# Recognition of a helical, partly greasy surface by a nanobody

The target was a DUF982 domain-containing protein from *Phyllobacterium*. The surface covered by the binder was built mostly from helices, with a loop near the start of the chain beside them. Greasy leucine, isoleucine and alanine side chains made up its middle, and charged residues of both signs were scattered among and around them. Such a surface invites hydrophobic packing, but it also asks for charges in the right places.

The binder was a nanobody, a single antibody domain that reaches its target mainly through three loops, CDR1, CDR2 and CDR3. Every structure and every outcome below was computed, by comparing modelled interfaces, and none was measured. Residues are numbered sequentially along each chain.

Target sequence: MDDYRPFKIISVLRDGKSIGITSAYDAARYILEQWPEDAVGPKLETAKIILLKSLAHECSAAVARVAFVEGAKEAGIYIETSLRPPPTAKHGQRLGKRKPARRA

Starting binder sequence: QVQLQESGGGLVQAGGSLRLSCAASGNVSSIIFMGWYRQAPGKEREFVAGIMRTLTAYADSVKGRFTISRDNAKNTVYLQMNSLKPEDTAVYYCAALLRGEPPPYWGQGTQVTVSS

Modelled complex:
Amino acid sequence: MDDYRPFKIISVLRDGKSIGITSAYDAARYILEQWPEDAVGPKLETAKIILLKSLAHECSAAVARVAFVEGAKEAGIYIETSLRPPPTAKHGQRLGKRKPARRA
Amino acid sequence: QVQLQESGGGLVQAGGSLRLSCAASGNVSSIIFMGWYRQAPGKEREFVAGIMRTLTAYADSVKGRFTISRDNAKNTVYLQMNSLKPEDTAVYYCAALLRGEPPPYWGQGTQVTVSS
């Protein structure tokens, strides 16, 4: 069982770039670390609850994915899969990861 | 490898207050999430409140009455429960999720009983 609760990639827009999010853990971190502060609303509140529930194995990763997509749509940052470039490993994509040390 | 020790449960009259504590020890620097869940007899365990760094979330049934907080120096999470109702009666469990470790760690549970 995967503690990160992986799901089908979601792309969100940040600073003109597509950022790929592939798990409930990464989605929760994105809300905490990268979410536009003024882009809050009821869909984001639901996503917070469901992501935390999924990380605790109280609901499926698929359910958490849907909740995060709805929050991203509400915030105006969601990118439809068929219309976006492939995700890339950009700076800030995994904020908190030690990237610069000899290739962490 | 985290141990969770819960405390603060007990019997209280409706309208009263309790504060639950969950002290974490062991590999606490890897904790990315802590939360409170509860289970009443014959029911499934349900989410009550959670905290991930500065992000908090609450179940609708407790919003405005319960507050989750964290003392980072003590690696302890609290659940302040105010305006308690008989329907809050349950075993309350602390849970912690560590970076890179499945599944979450659970405490032993502490009983909260709210009498009419």
């Amino acid at each position: 069982m995967d503690d990160y609760r992986p799901f089908k990639i979601i792309s969100v827009l940040r600073d003109g770039k597509s950022i790929g999010i592939t798990s409930a853990y990464d989605a929760a971190r994105y809300i905490l670390e990268q979410w536009p502060e003024d882009a809050v609303g009821p869909k984001l509140e639901t996503a917070k609850i469901i992501l935390l529930k999924s990380l605790a194995h109280e609901c499926s990763a698929a359910v958490a994915r849907v909740a995060f997509v709805e929050g991203a749509k509400e915030a105006g940052i969601y990118i439809e899969t068929s219309l976006r470039p492939p995700p890339t490993a950009k700076h800030g994509q995994r904020l908190g990861k030690r990237k610069p040390a000899r290739r962490a | 490898q985290v141990q969770l020790q819960e405390s603060g449960g007990g019997l209280v009259q409706a309208g009263g207050s309790l504060r639950l504590s969950c002290a974490a020890s062991g590999n606490v620097s890897s904790i990315i999430f802590m939360g409170w869940y509860r289970q009443a007899p014959g029911k499934e365990r349900e989410f009550v409140a959670g905290i991930m760094r500065t992000l908090t979330a609450y179940a609708d049934s407790v919003k405005g009455r319960f507050t989750i907080s964290r003392d980072n120096a003590k690696n302890t999470v609290y659940l302040q429960m105010n305006s308690l109702k008989p329907e809050d009666t349950a075993v309350y469990y602390c849970a912690a999720l560590l970076r890179g470790e499945p599944p979450p760690y659970w405490g032993q549970g502490t009983q909260v009983t709210v009498s009419s």

In the starting model, the binder's CDR1 and CDR2 lay over the target's helices. Binder Met52 packed on target Ala28, Arg29, Leu32 and Leu52, while binder Arg53 formed a salt bridge with target Glu33. From CDR3, binder Leu97 packed on target Leu55. This was the first parent sequence. At each step the parent sequence was replaced only if the variant was predicted to be better.

## Step 1: Ile32Val

Ile32, in the binder's CDR1, packed on target Tyr25. The mutation kept a branched, greasy side chain but made it smaller. For the Ile32Val variant, the interface with the target was predicted to bind worse, and the parent sequence was kept. The model did not place Val32 with confidence. The shorter side chain probably covered Tyr25 less well.

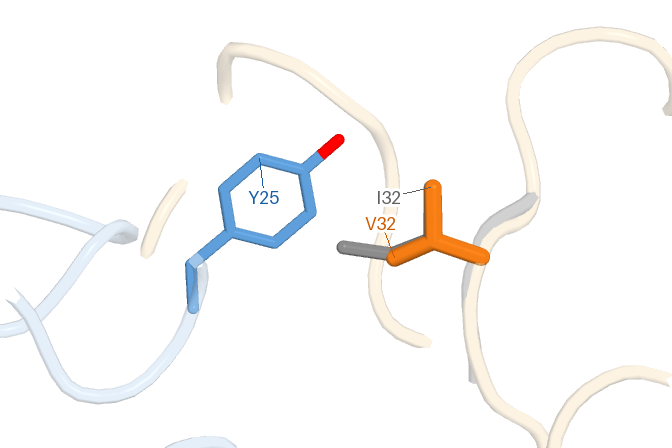
Ile32Val in the binder, with target Tyr25; the old side chain is gray, the new one orange and the target blue. These views use one predicted model apiece and draw its polar contacts as dashes; the description keeps to bonds found in a majority of the models.

## Step 2: Gly100Arg

Gly100 sat in CDR3, where its backbone hydrogen-bonded to target Tyr4. The mutation put a long, positively charged side chain on a residue that had none. Taken alone, the Gly100Arg variant was predicted to bind the target about as tightly as the parent sequence, which was therefore retained. Arg100 had no reliably modelled position, so the contacts do not explain why so large a change made so little difference.

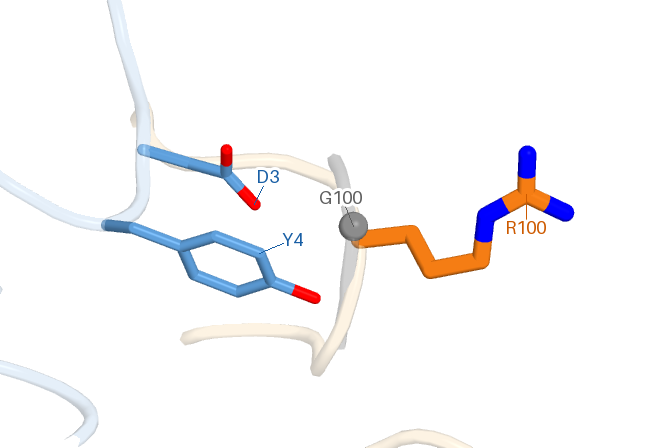
Gly100Arg in the binder, with target Asp3 and Tyr4.

## Step 3: Met52Phe and Leu97Arg

Two mutations were made together. In CDR2, Met52 packed on target Ala28, Arg29, Leu32 and Leu52, and was exchanged for an aromatic residue. In CDR3, Leu97 packed on target Leu55, and was exchanged for a positively charged one. With both on this binder, the model predicted far tighter binding to the target, and the double mutant became the parent sequence.

The binder shifted on the target. Phe52 now packed on Tyr25, Ala28, Arg29, Leu32 and Leu55, and Arg97 on His57. Elsewhere, binder Ile32 gained packing on target Asp3 and Phe33 on Ala56. The side chain of Tyr37 exchanged its packing on Ala56 for a hydrogen bond to that residue's backbone, and the bond from Gly100 to Tyr4 was lost. The broad, greasy ring of Phe52 probably suited the helices, but this step cannot divide the gain between the two mutations.

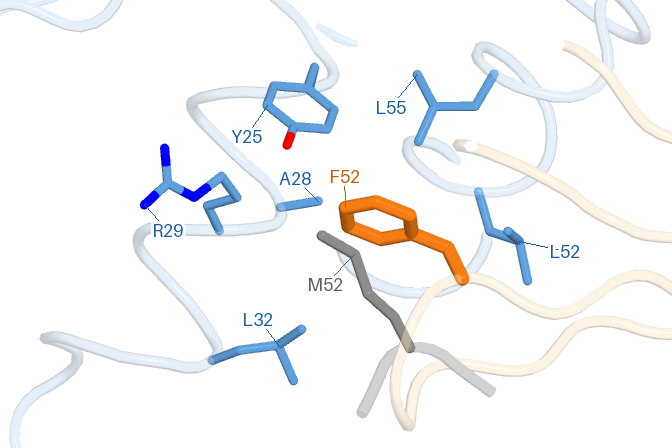
Met52Phe in the binder, with target Tyr25, Ala28, Arg29, Leu32, Leu52 and Leu55.

## Step 4: Arg97Tyr

The new Arg97 packed on target His57. Tyrosine would replace its positive charge with a neutral aromatic ring that could still form a hydrogen bond. When Arg97Tyr was put into the binder, predicted affinity for the target fell steeply, and the parent sequence stood.

Tyr97 did find partners, packing on target Ala56 and hydrogen-bonding to Glu58. But the binder shifted, and Ile32 lost Tyr25, Phe47 lost Glu58 and Tyr37 lost its bond to the backbone of Ala56. The missing positive charge, on a surface with acidic residues nearby, may have contributed.

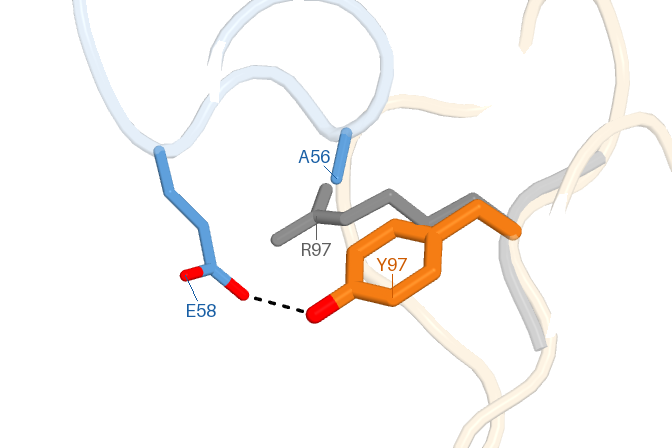
Arg97Tyr in the binder, with target Ala56 and Glu58.

## Step 5: Arg97His

The same CDR3 residue, still packed on target His57 in the parent sequence, was next changed to histidine, which is smaller than arginine and mostly uncharged at neutral pH. If Arg97His were made, binding to the target would probably be badly compromised, according to the model, so the mutation was not carried forward. His97 packed on Ala56 instead of His57. Binder Tyr37, Phe47 and Ala57 also lost contacts, with Ala56, Glu58 and Lys53 respectively. As with tyrosine, the loss of a full positive charge is a plausible cause.

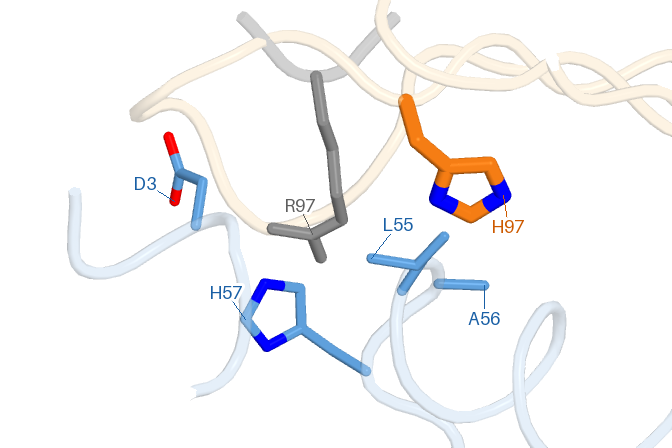
Arg97His in the binder, with target Asp3, Leu55, Ala56 and His57.

## Step 6: Tyr58Ile

Tyr58 lay at the margin of the interface, at the end of CDR2, and only grazed target Lys53. Isoleucine would remove both its ring and its hydroxyl group. For the Tyr58Ile variant, the interface with the target was predicted to bind worse, and the parent sequence was retained. Ile58 made an equally faint contact, now with Ile49, while neighboring Ala57 lost its packing on Lys53. These small changes do not clearly account for the result.

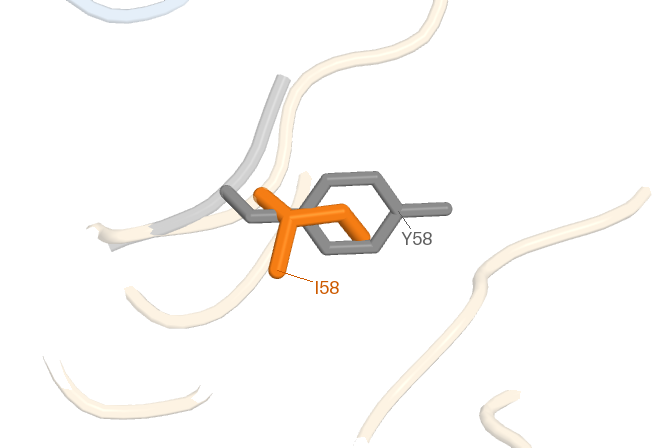
Tyr58Ile in the binder, with no target residue close enough to be drawn.

## Step 7: Phe33Ile and Ala57Trp

This step again paired two mutations. Phe33, in CDR1, packed on target Leu52 and Ala56, and would become a smaller, branched residue. Ala57, in CDR2, packed on target Leu52 and Lys53, and would become the bulkiest residue of all. Taken together, the two were predicted to bind the target much less tightly than the parent sequence, which was kept. Neither new side chain was placed with confidence. Tryptophan may have been too large for the space held by alanine, but the pair leaves the blame undivided.

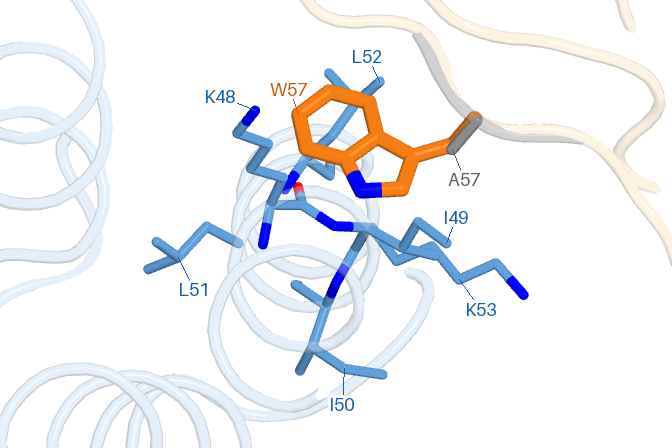
Ala57Trp in the binder, with target Lys48, Ile49, Ile50, Leu51, Leu52 and Lys53.

## Step 8: Phe33Val

Phe33, still packed on target Leu52 and Ala56, was now changed on its own, to the small, branched valine. As for Phe33Val on this binder, the model had it binding the target far more tightly, and it entered the parent sequence.

Val33 packed on Leu55 and Ala56. Around it, binder Phe52 gained Leu52 but gave up Leu32, Arg53 gained a hydrogen bond to Tyr25, and Tyr37 exchanged its bond to the backbone of Ala56 for packing on Glu58. Phe47 lost Glu58. The smaller side chain probably let its neighbors settle more closely on the helices while staying greasy itself.

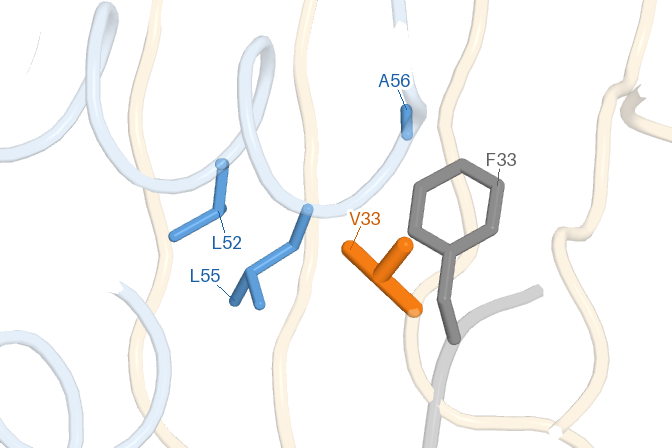
Phe33Val in the binder, with target Leu52, Leu55 and Ala56.

## Step 9: Leu55Asn and Gly100Ile

In the parent sequence, Leu55 of CDR2 now packed on target Ala28, Ile31, Leu32, Lys48 and Leu52, and the backbone of Gly100 in CDR3 hydrogen-bonded to Asp3. One mutation made the first residue polar, and the other gave the second a bulky, greasy side chain. When both were put into the binder, predicted affinity for the target dropped sharply, and neither was carried forward.

Asn55 hydrogen-bonded to Glu45 and kept only Lys48 of its former packing partners. The backbone of Ile100 bonded to Tyr25 instead of Asp3. The binder shifted, and Val33 lost both Leu55 and Ala56. A polar side chain was probably a poor substitute among so many greasy neighbors, though the share due to Gly100Ile is unknown.

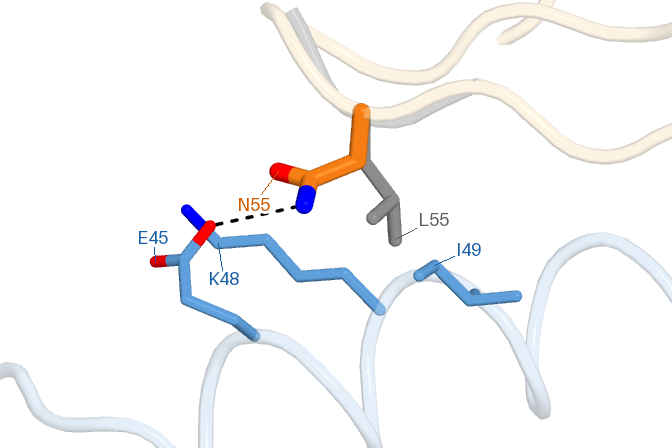
Leu55Asn in the binder, with target Glu45, Lys48 and Ile49.

## Step 10: Tyr58Trp

Tyr58, at the edge of CDR2, now brushed against target Ile49. Tryptophan would keep an aromatic ring but enlarge it. If Tyr58Trp were made, the model suggested, binding to the target would probably be severely compromised, so the parent sequence was left unchanged. Trp58 touched Ile49 just as faintly, and no other contact changed. The contacts therefore offer no explanation.

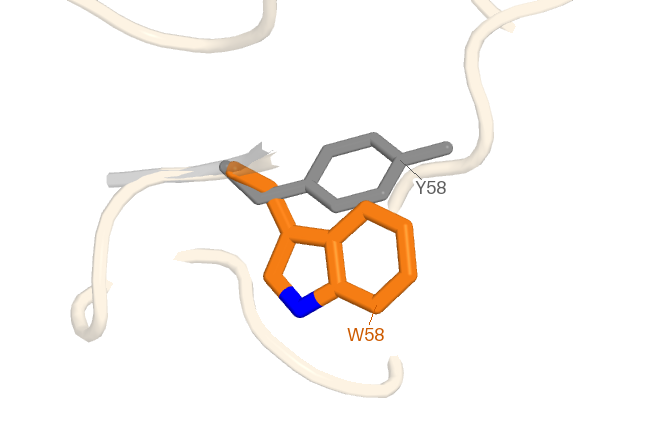
Tyr58Trp in the binder, with no target residue close enough to be drawn.

## Step 11: Arg97Ile and Pro102Tyr

By this stage Arg97 was deeply engaged. It formed a salt bridge with target Asp3, hydrogen-bonded to the backbones of Asp3 and Leu55, and packed on Asp3, Leu55, Ala56 and His57. Pro102, also in CDR3, packed on target Met1. The mutations made the first residue greasy and the second aromatic. For this double variant, the interface with the target was predicted to bind far worse, and the parent sequence was kept.

Ile97 retained only Ala56, while Tyr102 packed on His57. Losing the charge that paired with Asp3 probably hurt, but this pair alone could not show how much each mutation mattered.

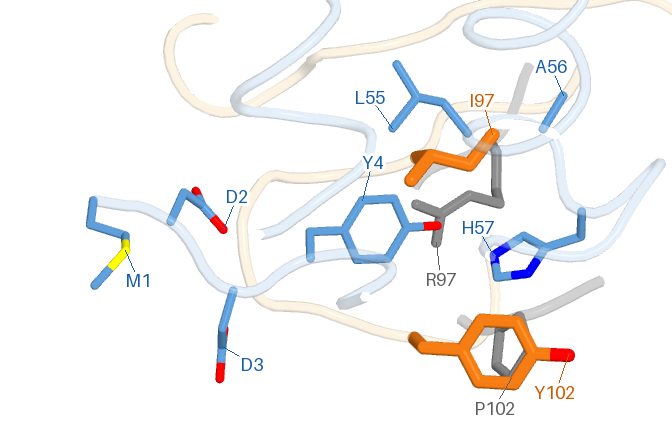
Arg97Ile and Pro102Tyr in the binder, with target Met1, Asp2, Asp3, Tyr4, Leu55, Ala56 and His57.

## Step 12: Arg97Ile

The first of those mutations was then tried alone, replacing the same salt bridge, hydrogen bonds and packing with a greasy side chain. Taken alone, the Arg97Ile variant was predicted to bind the target much less tightly than the parent sequence, which remained in place. Ile97 again packed only on Ala56. Binder Arg99 gained a salt bridge with Asp2 and packing on Tyr4, yet this did not make up the loss. Arg97Ile was thus enough for a large predicted loss without Pro102Tyr, consistent with a need for positive charge beside Asp3.

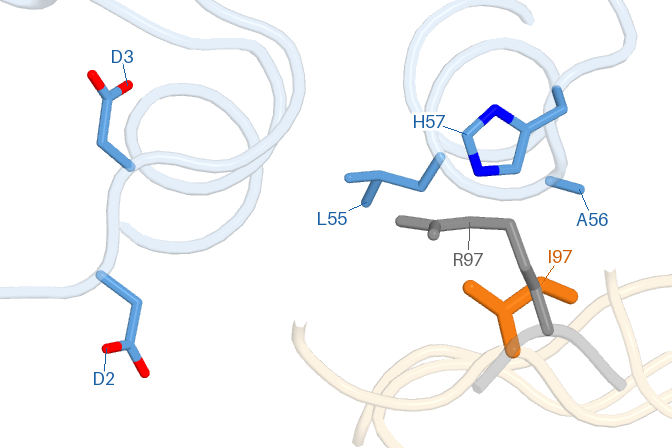
Arg97Ile in the binder, with target Asp2, Asp3, Leu55, Ala56 and His57.

## Step 13: Pro102Ser

Pro102 packed on target Met1. Serine would exchange its greasy ring for a small hydroxyl group. As for Pro102Ser on this binder, it was predicted to bind the target more tightly, and it joined the parent sequence. Ser102 turned to His57, packing on it and hydrogen-bonding to it, and binder Trp106 gained packing on Glu58. A small polar side chain probably suited His57 better than proline did.

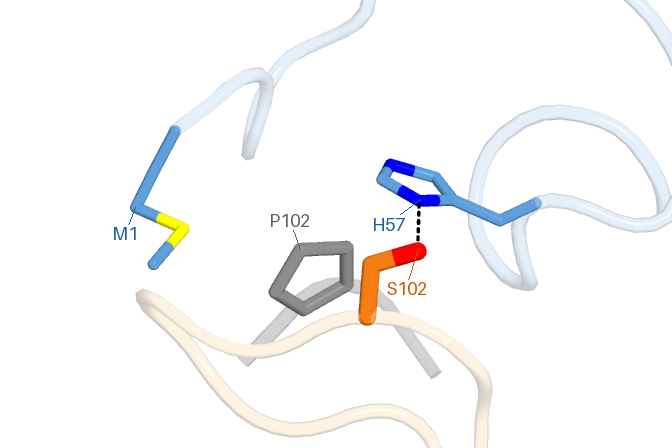
Pro102Ser in the binder, with target Met1 and His57.

## Step 14: Arg97Glu

Arg97 still held its salt bridge with target Asp3, along with its hydrogen bonds and packing. Glutamate would reverse its charge. When Arg97Glu was put into the binder, predicted affinity for the target fell heavily, and the parent sequence stood. Glu97 hydrogen-bonded to Tyr4 and His57 and packed on Ala56 and His57, but every contact with Asp3 was gone, including those from binder Ile32, Arg99 and Gly100. Repulsion between two negative charges is the likely reason.

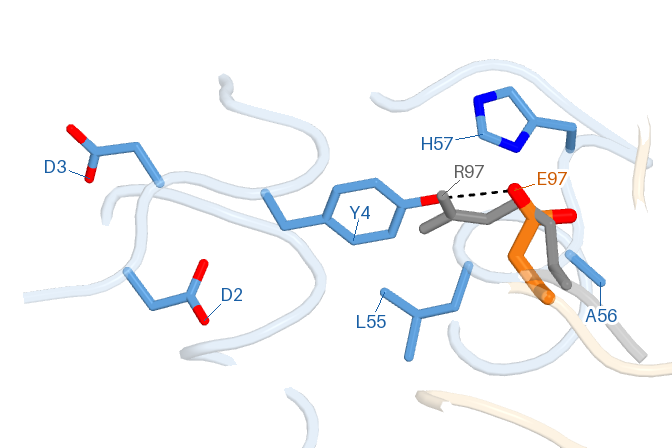
Arg97Glu in the binder, with target Asp2, Asp3, Tyr4, Leu55, Ala56 and His57.

## Step 15: Ser102Thr

Ser102 packed on and hydrogen-bonded to target His57. Threonine would keep the hydroxyl group and add a methyl group. If Ser102Thr were made, binding to the target would probably be all but untouched, by the model's reckoning, and the parent sequence was retained. Thr102 still packed on His57 but lost the hydrogen bond, which suggests that this bond was not essential to the prediction.

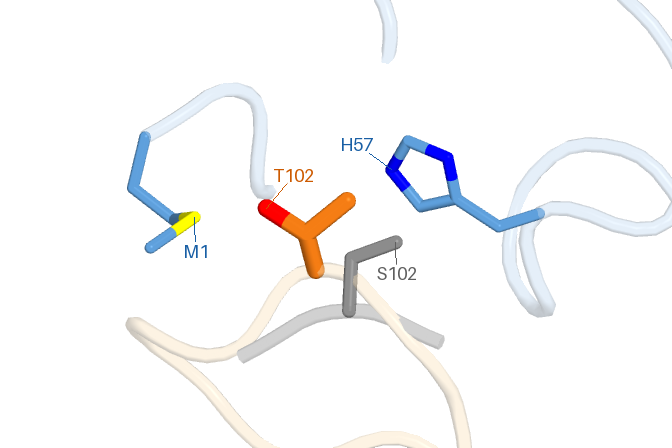
Ser102Thr in the binder, with target Met1 and His57.

## Step 16: Ile51Leu

Ile51, in CDR2, made only a slight contact with target Leu52. Leucine would rearrange the same number of carbon atoms. For the Ile51Leu variant, the interface with the target was predicted to bind about equally well, and the parent sequence was kept. Leu51 met Leu52 just as lightly, as might be expected of two greasy residues of equal size.

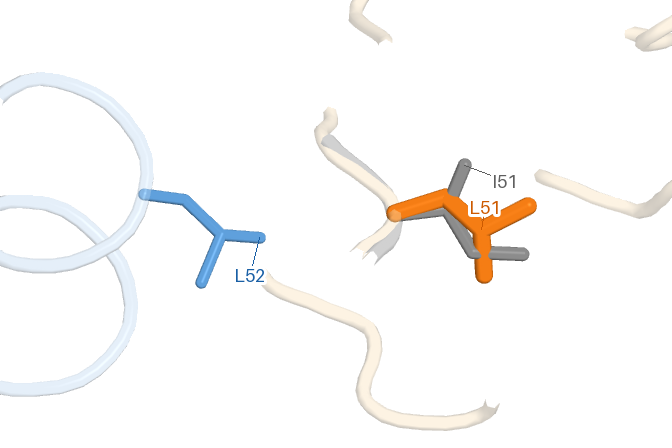
Ile51Leu in the binder, with target Leu52.

## Step 17: Gly100Pro and Ser102Asp

Both mutations fell in CDR3. The backbone of Gly100 hydrogen-bonded to target Asp3, and Ser102 packed on and hydrogen-bonded to His57. The first residue would become a rigid proline, the second a negatively charged aspartate. Taken together, the two were predicted to bind the target far less tightly than the parent sequence, and neither was adopted.

Pro100 packed on Tyr4 but lost its bond to Asp3, and Asp102 held no lasting contact with the target. Binder Ile32 and Arg97 also lost packing on Asp3. The weakened hold on Asp3 probably mattered, but the two mutations cannot be separated.

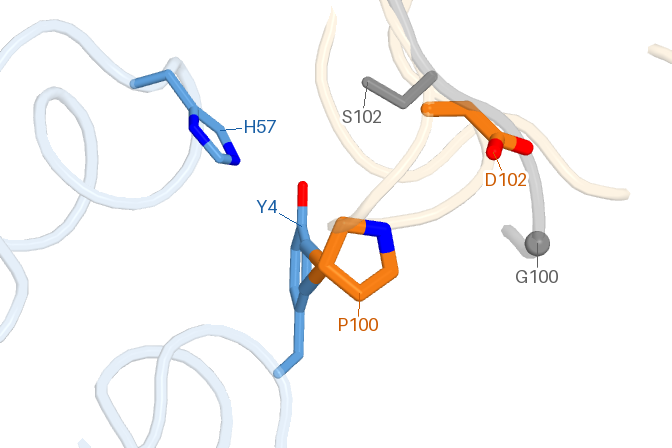
Gly100Pro and Ser102Asp in the binder, with target Tyr4 and His57.

## The final design

The best design was the parent sequence left by Pro102Ser. It carried Phe33Val, Met52Phe, Leu97Arg and Pro102Ser, and was predicted to bind far better than the starting binder.

Final binder sequence: QVQLQESGGGLVQAGGSLRLSCAASGNVSSIIVMGWYRQAPGKEREFVAGIFRTLTAYADSVKGRFTISRDNAKNTVYLQMNSLKPEDTAVYYCAARLRGESPPYWGQGTQVTVSS

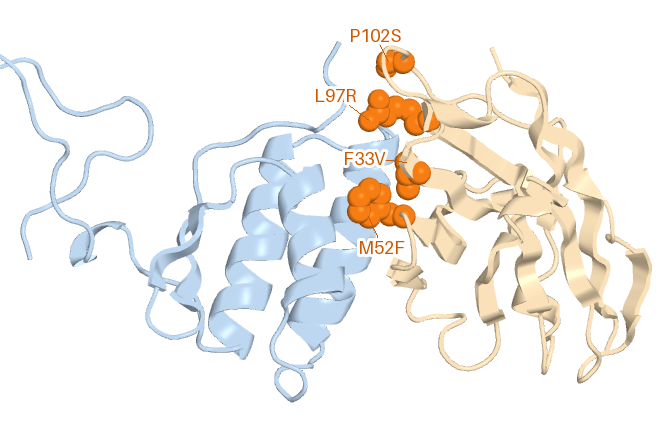
The whole final complex, with the target in pale blue, the binder in pale orange and the side chains that differ from the start as orange spheres.

## What this target wants from a binder

The predictions favored a greasy center held in place by well-chosen charges. Over the target's helices, binder positions 32, 33, 52 and 55 carried the hydrophobic contact. Isoleucine was preferred to valine at 32, while valine was strongly preferred to phenylalanine at 33. Phenylalanine served well at 52, though it arrived together with Arg97. Leucine at 55 was surrounded by greasy partners, and the one polar replacement failed in company with Gly100Ile.

The clearest demand was for arginine at 97, facing target Asp3. Tyrosine, histidine, isoleucine and glutamate each brought a large predicted loss when tried there alone. Binder Arg53 and Lys63, paired with target Glu33 and Glu45 in the final model, followed the same logic of opposite charges, although neither was varied.

Beside target His57, position 102 favored a small side chain with a hydroxyl group, and serine and threonine were nearly equivalent. Glycine is the cautious choice at 100. Arginine was tolerated there in the starting binder, but isoleucine and proline appeared only in pairs that failed. Tyrosine should stay at 58 even though its contacts do not say why, whereas isoleucine and leucine were interchangeable at 51.

What the predictions advise against is losing or reversing the positive charge at 97. More tentatively, they warn against a polar residue at 55, tryptophan at 57 and a negative charge at 102, since each of these was tested only alongside another mutation.